Target, dihydrofolate reductase from Bacteroidales: MKVTLIASVSANGKVLLANNPNHQIAPEVMEFLVQKAVESGNIVFGYSTYTMFIDALQDALAGKEIVVLSNNHEARSGHKTVHTPEEAVEYLRGKGMEEIIVGGGVQTYNVFLDKDLVTDIYFNVTPMVIGDGGTIGSKDDLFIKFDKMNYEPIIENVIRLHLSK

Starting binder, an 87-residue minibinder: SDESEKSKERAERIKFFMKFLRAQLKKYLEDEDKSSLSEQEKRLRRLLYELIFRFAQIKFNGSSSNDEELDELFDEMEEYIEMVESQ

The two are predicted to dock like this:
């Protein structure tokens, strides 16, 4: 089972926050995220990211599994609410998925990483150094080594890194 | 009041523009021949995702956006629609 985390990050490794207009996430990041979700048949969001984008994406993701990771909120009818990243994996495995797409936000990234469930990471690297982005790896003892790293320039000023086990 | 009518009018415009953007996104994802896009079509696709993101930000952040920023976004949306419809 591939579990693929897709994030937009600064050059100093901070997650660009979708609700912060100063971070200006490249449109190609959302394009990539949507294409991966359509190809894989699913996407996992945290609740804030879900509520921010679901109105725009609902038709594009029709017939796909949309999973919301939340302890305190429920997804709309027709979407799945789970409380742990393991529940998301179990649910999507039971649906026959071969790859799970983790679409964010920062807390969702971190709970998947903390459980050592992530097999692939795409970091879309923007030429920024910021102090106010999200921190990946909030636990002091987090240590995950990937076997391979590939990269691809996707526009003039953005590089997509692919880490894989 | 006049401010209440302006707020309703802007909300209806946002709904209309988001409906247009949703339809365009679905159309692009259903298009099977993506390898031969013109430079204009590539720019329109990039602009589609940018506009989706900006409307999502305004909705999520609520009334923290100023009226001038929203009016500029509406002008960009109208230009986008004209470019799409003229293809």
């Amino acid at each position: 089972m591939k579990v693929t985390l897709i994030a937009s990050v600064s050059a100093n490794g901070k997650v660009l926050l979708a609700n912060n207009p100063n971070h200006q996430i490249a449109p190609e990041v959302m394009e990539f995220l949507v294409q991966k979700a359509v190809e894989s048949g699913n996407i996992v969001f945290g609740y804030s990211t879900y509520t921010m984008f679901i109105d725009a994406l609902q038709d594009a993701l029709a017939g796909k599994e949309i999973v919301v990771l939340s302890n305190n909120h429920e997804a709309r009818s027709g979407h799945k609410t789970v409380h742990t990243p393991e529940e998301a994996v179990e649910y999507l495995r039971g649906k026959g998925m071969e790859e799970i797409i983790v679409g964010g936000g920062v807390q969702t990234y971190n709970v998947f990483l903390d459980k050592d469930l992530v097999t692939d990471i795409y970091f879309n690297v923007t030429p920024m150094v910021i102090g106010d982005g999200g921190t990946i790896g909030s636990k002091d003892d987090l240590f995950i080594k990937f076997d391979k790293m590939n990269y691809e320039p996707i526009i003039e000023n953005v590089i997509r890194l692919h880490l894989s086990k | 009041s006049d401010e209440s009518e302006k707020s309703k009018e802007r909300a209806e415009r946002i709904k209309f523009f988001m409906k247009f953007l949703r339809a365009q996104l679905k159309k692009y994802l259903e298009d099977e021949d993506k390898s031969s896009l013109s430079e204009q079509e590539k720019r329109l696709r990039r602009l589609l995702y940018e506009l989706i993101f900006r409307f999502a930000q305004i909705k999520f952040n609520g009334s923290s956006s100023n009226d001038e920023e929203l009016d500029e976004l509406f002008d960009e949306m109208e230009e986008y629609i004209e470019m799409v419809e003229s293809q």

The site comprised the target's helical stretches Pro27–Val38 and Thr51–Ala60 and loop residues from Ala18 to Ile25. The binder faced it with its first helix (including positions 18–29) and its second (including 45–61). All structures and binding effects were predicted in silico, not measured.

## Round 1

R22Q, K59F and N61I replaced binder residues that formed salt bridges with target Asp59 and Asp55 and a hydrogen bond to the Asn19 backbone, respectively. Predicted binding was far weaker than in the starting design. Gln22 bonded to the target's Asp55 backbone, but all the original polar links disappeared, probably leaving the aspartates poorly compensated.

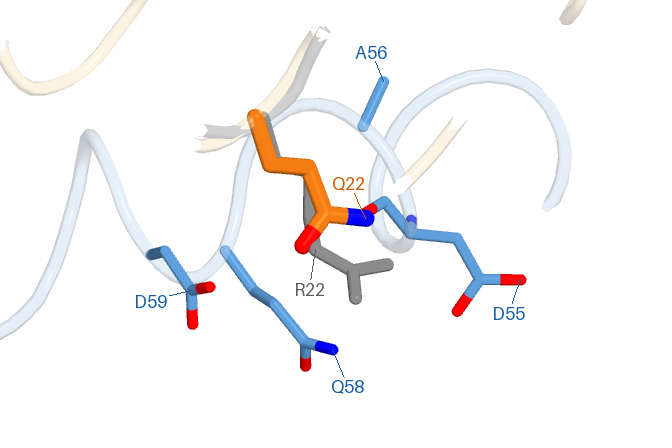
R22Q near target Asp55, Ala56 and Asp59, with the old side chain gray, the new one orange and target residues blue. Only one of the repeated predictions is pictured each time, with dashes for its possible hydrogen bonds; a bond that most other predictions lack is treated as absent in the text.

## Round 2

L29D, Y49E and E50D altered binder side chains lying against target Val34 and Ala60 (Leu29), Pro27, Met30, Glu31 and Val34 (Tyr49), and Pro27 (Glu50). Computed affinity worsened greatly. No reliable complex emerged, plausibly because new carboxylates faced nonpolar surface flanked by glutamates.

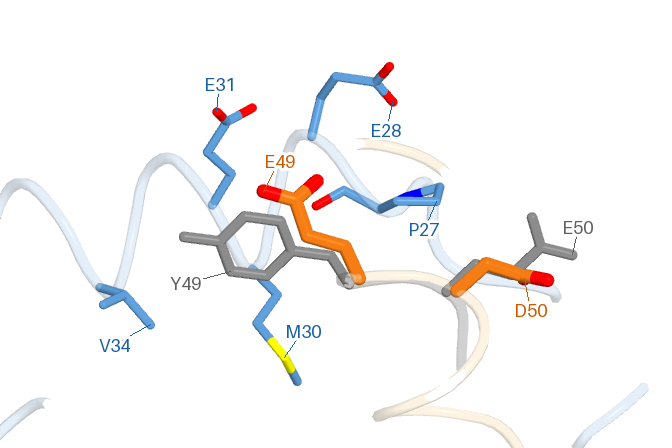
Y49E and E50D overlaid on the earlier design's pose, near target Pro27, Glu28 and Glu31.

## Round 3

L25D, Y49H and K59N changed the binder's contacts with target Ala60, the Pro27–Val34 helix and Asp55, respectively. Afterward, the binder was predicted to bind much more loosely. Its placement was uncertain; reduced hydrophobicity and a more negative charge may both have contributed.

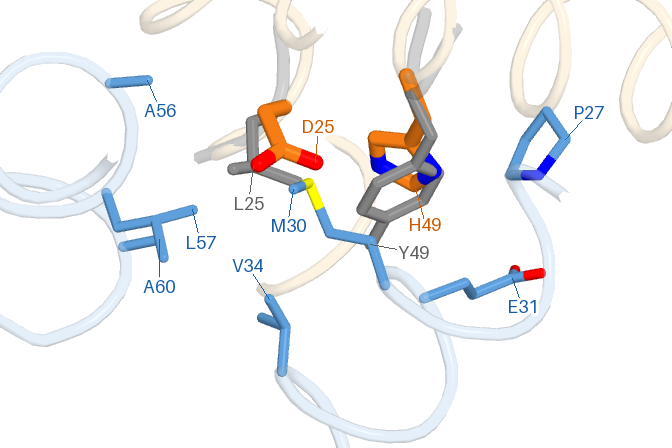
Y49H and L25D overlaid on the earlier design's pose, near target Met30, Val34 and Ala60.

## Round 4

Q57A, K59E and N61S removed the binder's hydrogen bonds to the target's Ala18 and Asn19 backbones and its salt bridge with Asp55. Modelled binding was weaker than in the starting design. The shorter side chains only grazed the target loop, and binder Glu59, presumably disfavored by Asp55, found no lasting partner.

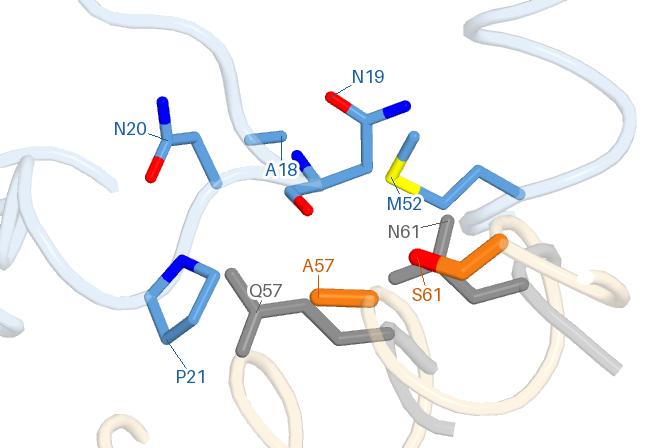
Q57A and N61S beside target Ala18, Asn19 and Pro21.

## Round 5

Y49D, E50D and F53L replaced binder Tyr49 and Glu50, both against target Pro27, and Phe53, against target Ala18, Ile25, Met30 and Phe53. Predicted affinity fell sharply. No dependable arrangement was found, and exchanging the binder's Tyr49 ring for an acid was again a suspect.

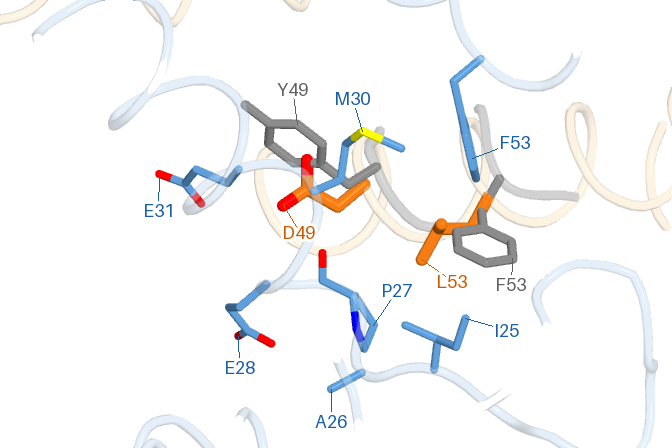
F53L and Y49D near target Ile25, Pro27, Met30 and Phe53.

## Round 6

M18W, R22D and N61Q affected binder residues touching target Ala56, Ala56 and Asp59, and Asn19, respectively. The variant was expected to bind far more loosely. Binder Trp18 reached target Asp55, but Gln61 lost the loop hydrogen bond, and Asp22, despite new backbone bonds, sat close enough to target Asp59 to suggest repulsion.

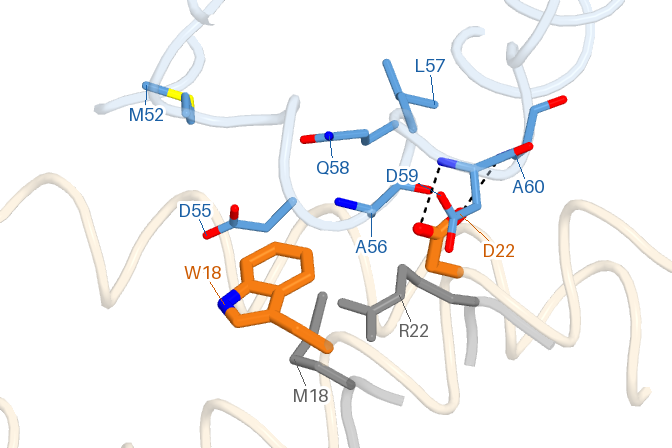
R22D and M18W near target Asp55, Ala56 and Asp59.

## Round 7

Y49F, Q57F and F60G changed binder Tyr49 on the target's Pro27–Val34 helix, Gln57 at its Ala18 backbone, and Phe60 against Asn19, Ser48 and Met52. Predicted binding was weaker than at the start, and the starting design remained the best so far. Binder Phe49 kept most of its packing, but the bonds to target Ala18 and Asn19 vanished, a possible cause.

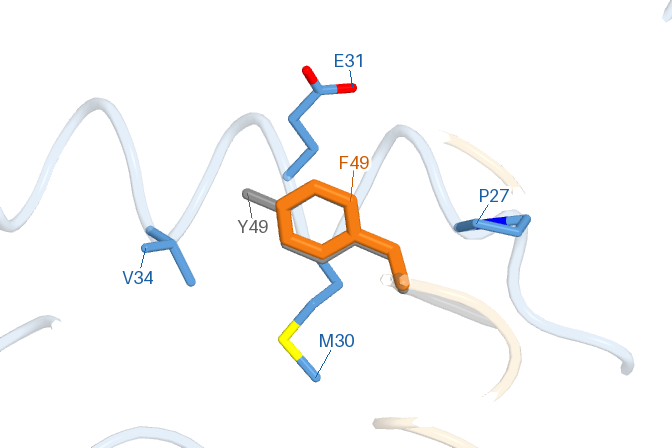
Y49F against target Pro27, Met30, Glu31 and Val34.

## Round 8

R22S, E32K and Q57N replaced binder Arg22, paired with target Asp59; Glu32, a loop residue without stable contacts; and Gln57, bonded to target Ala18. Computed affinity improved, and this became the best design so far.

Binder Ser22 hydrogen-bonded to the target's Ala56 and Asp59 backbones and the Asp59 side chain, while the binder's Ala23 backbone also engaged Asp59. The small serine probably let the helices approach closely. Binder Asn57 rested on target Asn19, and Lys32 stayed unengaged, although its charge might suit this acidic site.

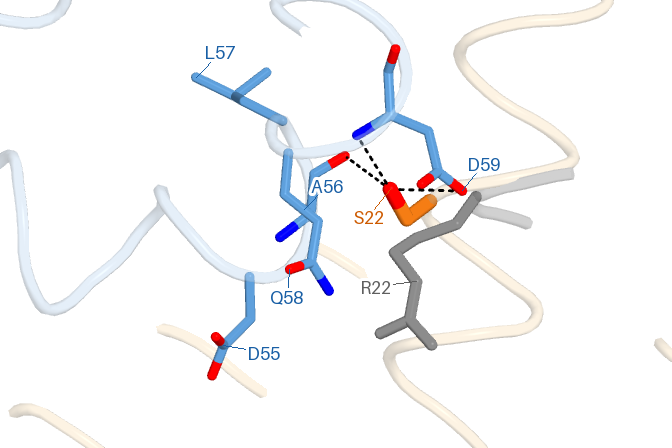
R22S beside target Asp55, Ala56 and Asp59.

## Round 9

K26E, R45V and F53Y altered binder Lys26 on target Asp59 and Ala60, Arg45 paired with Glu28 and Glu31, and Phe53 in the Ile25–Met30–Phe53 patch. The variant was predicted to bind more loosely. Binder Tyr53 largely preserved its packing, but Glu26 approached target Asp59 and Val45 formed no salt bridges, suggesting an electrostatic penalty.

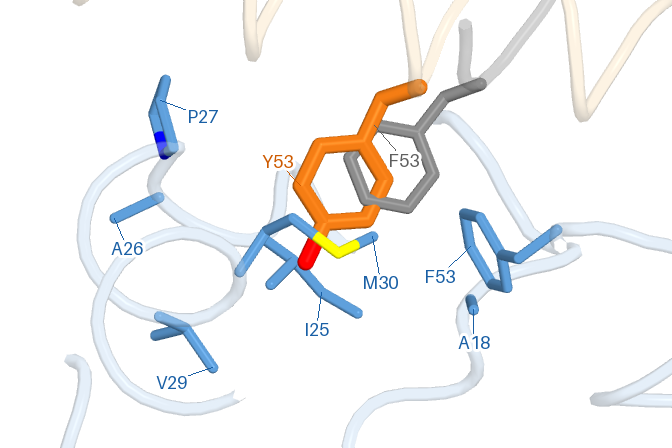
F53Y among target Ile25, Met30 and Phe53.

## Round 10

S22R, A56S and N66S changed binder Ser22, bonded to target Ala56 and Asp59; Ala56, against target Met52 and Phe53; and the noncontacting Asn66. Modelled binding was weaker than in the best design so far. Arg22 regained its salt bridge, but the backbone bonds from binder positions 22 and 23 were lost, consistent with a preference for close approach. Binder Ser56 also put a hydroxyl against nonpolar surface.

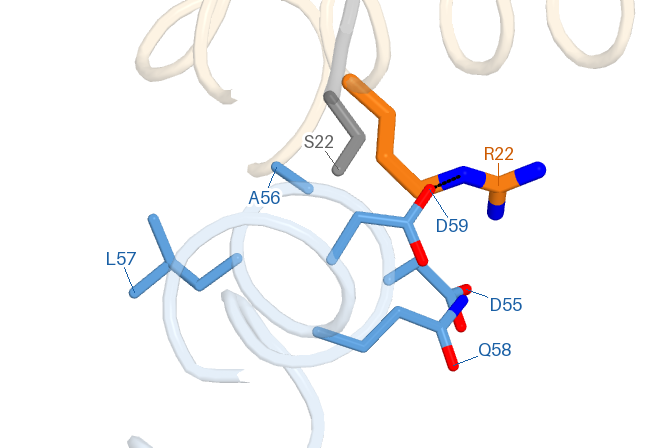
S22R near target Ala56, Gln58 and Asp59.

## Round 11

L25F, K26T and N57S replaced binder Leu25, which only brushed target Ala56 and Leu57; Lys26, on Asp59 and Ala60; and Asn57, on Asn19. Predicted affinity was roughly maintained, and the variant was not kept. Binder Phe25 reached target Met30, Val34, Leu57 and Ala60, and Thr26 bonded to the Ala60 backbone. Loss of the binder's Ala23 hydrogen bond may have offset these gains.

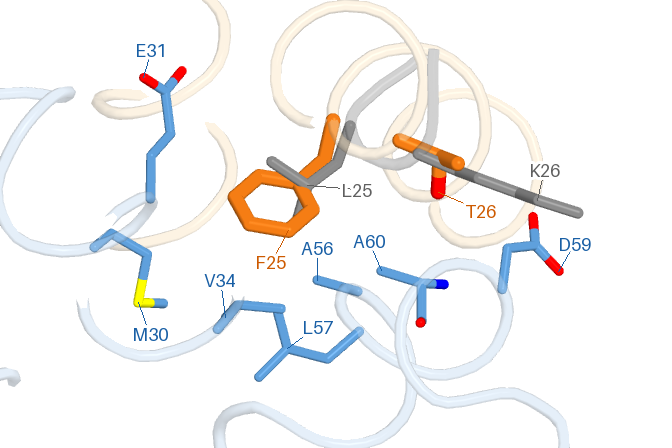
L25F and K26T near target Met30, Val34, Leu57 and Ala60.

## Round 12

L25F, F53N and F60G combined the same change at binder Leu25 with removal of the rings facing the target's Ile25–Met30–Phe53 patch and its Asn19 and Met52. The variant was expected to bind more tightly and became the best design so far.

Binder Phe25 spanned both target helices, Asn53 and Gly60 made little contact, and Asn61 recovered its bond to the target's Asn19 backbone. Less bulk on the second helix may have eased the fit. L25F and F60G had each appeared earlier without a gain, so the combination probably mattered.

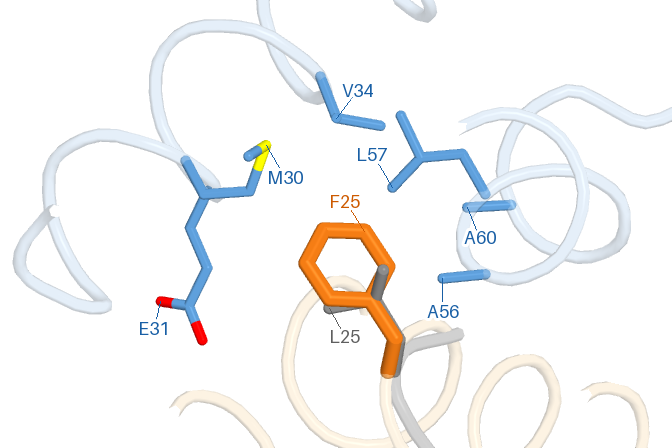
L25F among target Met30, Glu31, Val34, Leu57 and Ala60.

## Round 13

L21V, F25V and R45H changed the binder's noncontacting Leu21, Phe25 between the target helices, and Arg45, paired with Glu28 and Glu31. Predicted binding was about as strong as before, and the substitutions were not retained. Binder Val25 made little contact, but Val21 reached target Ala56, and His45 and Lys34 engaged target Glu31, perhaps compensating.

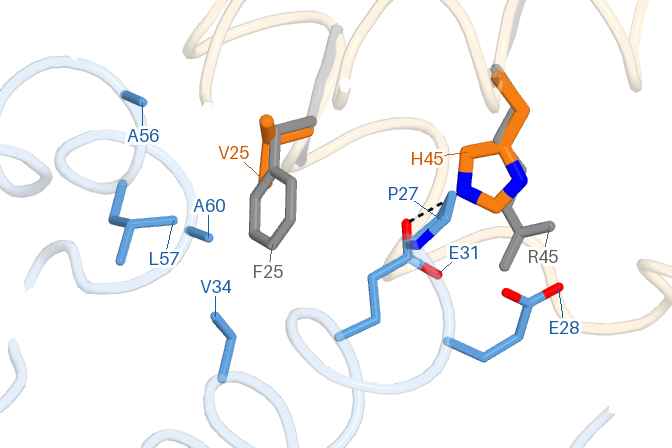
F25V and R45H near target Pro27, Glu31, Val34 and Leu57.

## Round 14

S22N, K26R and I52L altered binder residues against target Ala56 and Asp59, Asp59 and Ala60, and Phe53 and Ala56, respectively. Computed affinity worsened greatly. No trustworthy complex was obtained to explain this, though these conservative changes may have crowded a close fit.

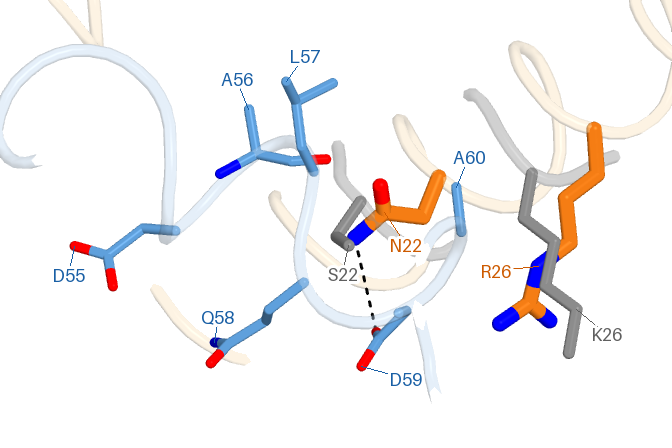
S22N and K26R near target Ala56, Asp59 and Ala60.

## Round 15

A23R, F25I and N53F replaced binder Ala23, backbone-bonded to target Asp59; Phe25, between the target helices; and Asn53, loosely beside target Ile25 and Phe53. The variant was predicted to bind far more loosely. The restored ring at binder position 53 regained most of its packing, but Ile25 held only target Ala60 and Arg23 lost the backbone bond. The first helix may have seated poorly.

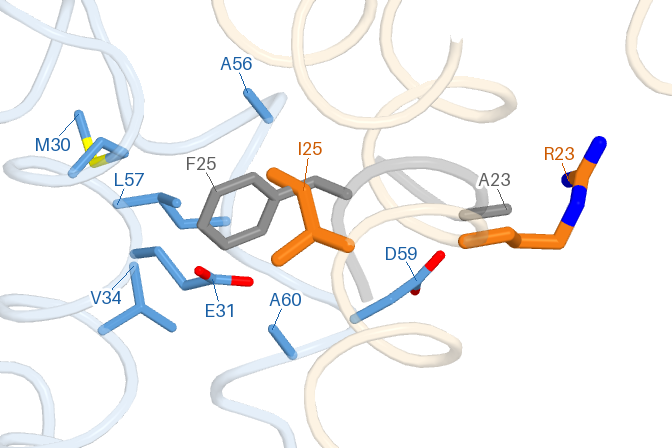
F25I and A23R near target Val34, Asp59 and Ala60.

## Round 16

A23K, F25L and N57Q changed the same binder Ala23 and Phe25, plus Asn57 on target Pro21. Modelled binding roughly matched the best design so far, which was retained. Binder Lys23 and Leu25 made only slight contact, but Gln57 added target Asn19, and binder Lys19 and Ser22 engaged target Asp59, possibly balancing the losses.

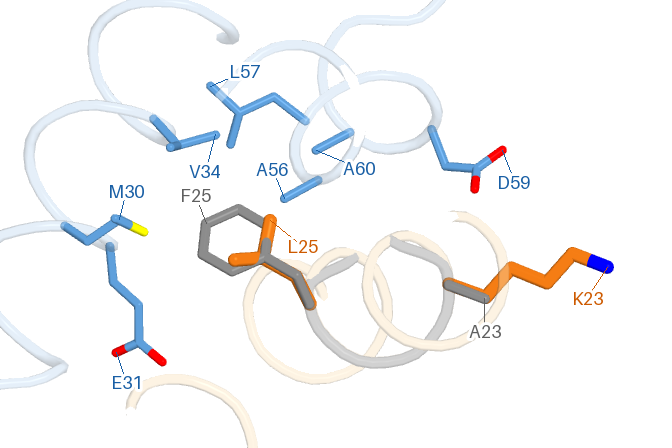
F25L and A23K near target Leu57, Asp59 and Ala60.

## Round 17

F25R, N57Q and G60L altered binder Phe25 between the target helices, Asn57 on Pro21, and Gly60 near Asn19 and Met52. Predicted affinity dropped steeply. The binder could not be placed reliably. As N57Q had just been tolerated, a charge in the nonpolar groove or renewed bulk at position 60 seemed likelier causes.

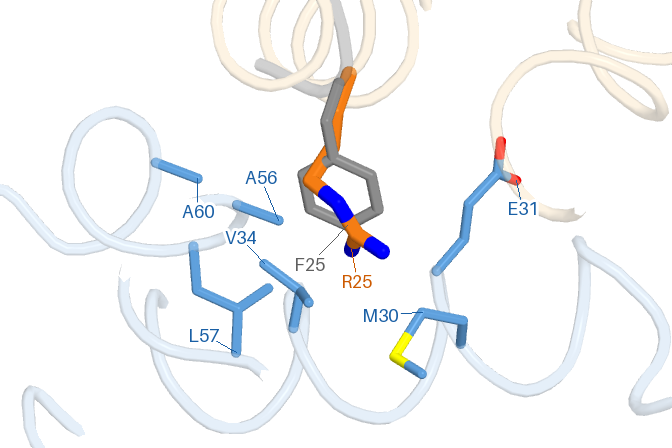
F25R near target Met30, Val34, Leu57 and Ala60.

## Round 18

F25N, R45K and A56I replaced binder Phe25 in that groove, Arg45 at target Glu28 and Glu31, and Ala56 against target Met52 and Phe53. The variant was expected to bind much more loosely. Binder Asn25 traded its packing for a bond to the target's Ala56 backbone, Lys45 held only Glu31, and Tyr49 lost Glu31. Ile56 gained no partners, so its bulk may have been unhelpful.

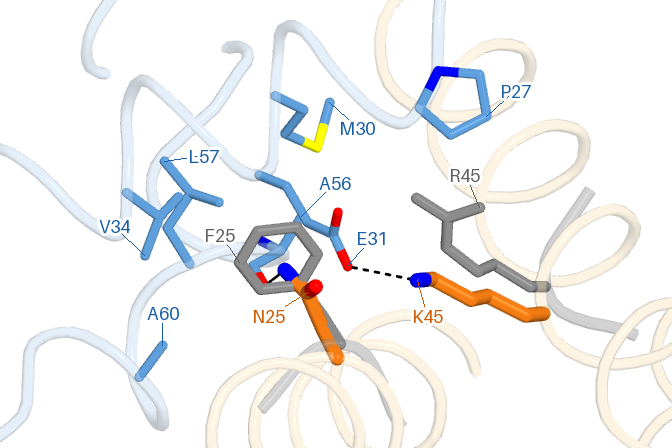
F25N and R45K near target Pro27, Glu31 and Ala56.

## Final design and target preferences

The best design overall came from round 12 and carried R22S, L25F, E32K, F53N, Q57N and F60G. It was predicted to bind far better than the start, with a confidently modelled interface.

Final sequence: SDESEKSKERAERIKFFMKFLSAQFKKYLEDKDKSSLSEQEKRLRRLLYELINRFANIKGNGSSSNDEELDELFDEMEEYIEMVESQ

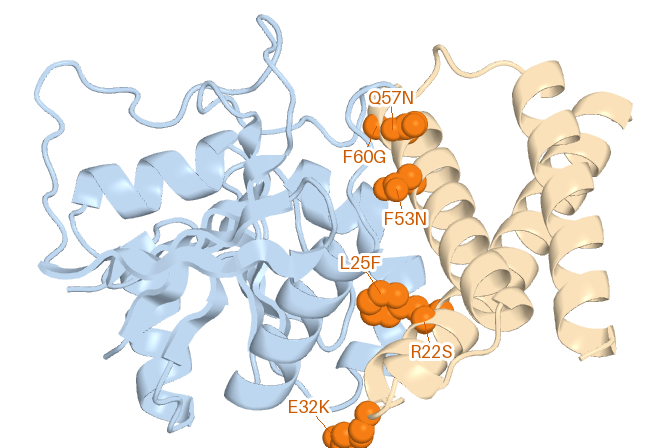
The final complex, with the target pale blue, the binder pale orange and side chains differing from the start as orange spheres.

Because substitutions were tested together, individual preferences remain inferences. On the binder's first helix, the predictions favor a small serine at 22, bonded to the target's backbone at Ala56 and Asp59, and a nonpolar residue at 25, between the target helices. Phenylalanine there made the broadest contact, although valine and leucine were tolerated alongside other changes. Binder Met18, Lys26 and Leu29 completed this face.

On the second helix, the predictions favor tyrosine at 49 against target Pro27, Met30 and Glu31, with Ile52 and a small Ala56 against target Phe53. They also favor binder Arg45 and Lys59 opposite target Glu28, Glu31 and Asp55, and Asn61 at the Asn19 backbone. Rings at binder positions 53 and 60 were dispensable once Phe25 was present.

The predictions disfavor acidic residues facing the target's carboxylates, charged or polar residues at binder position 25, and larger replacements for Ser22.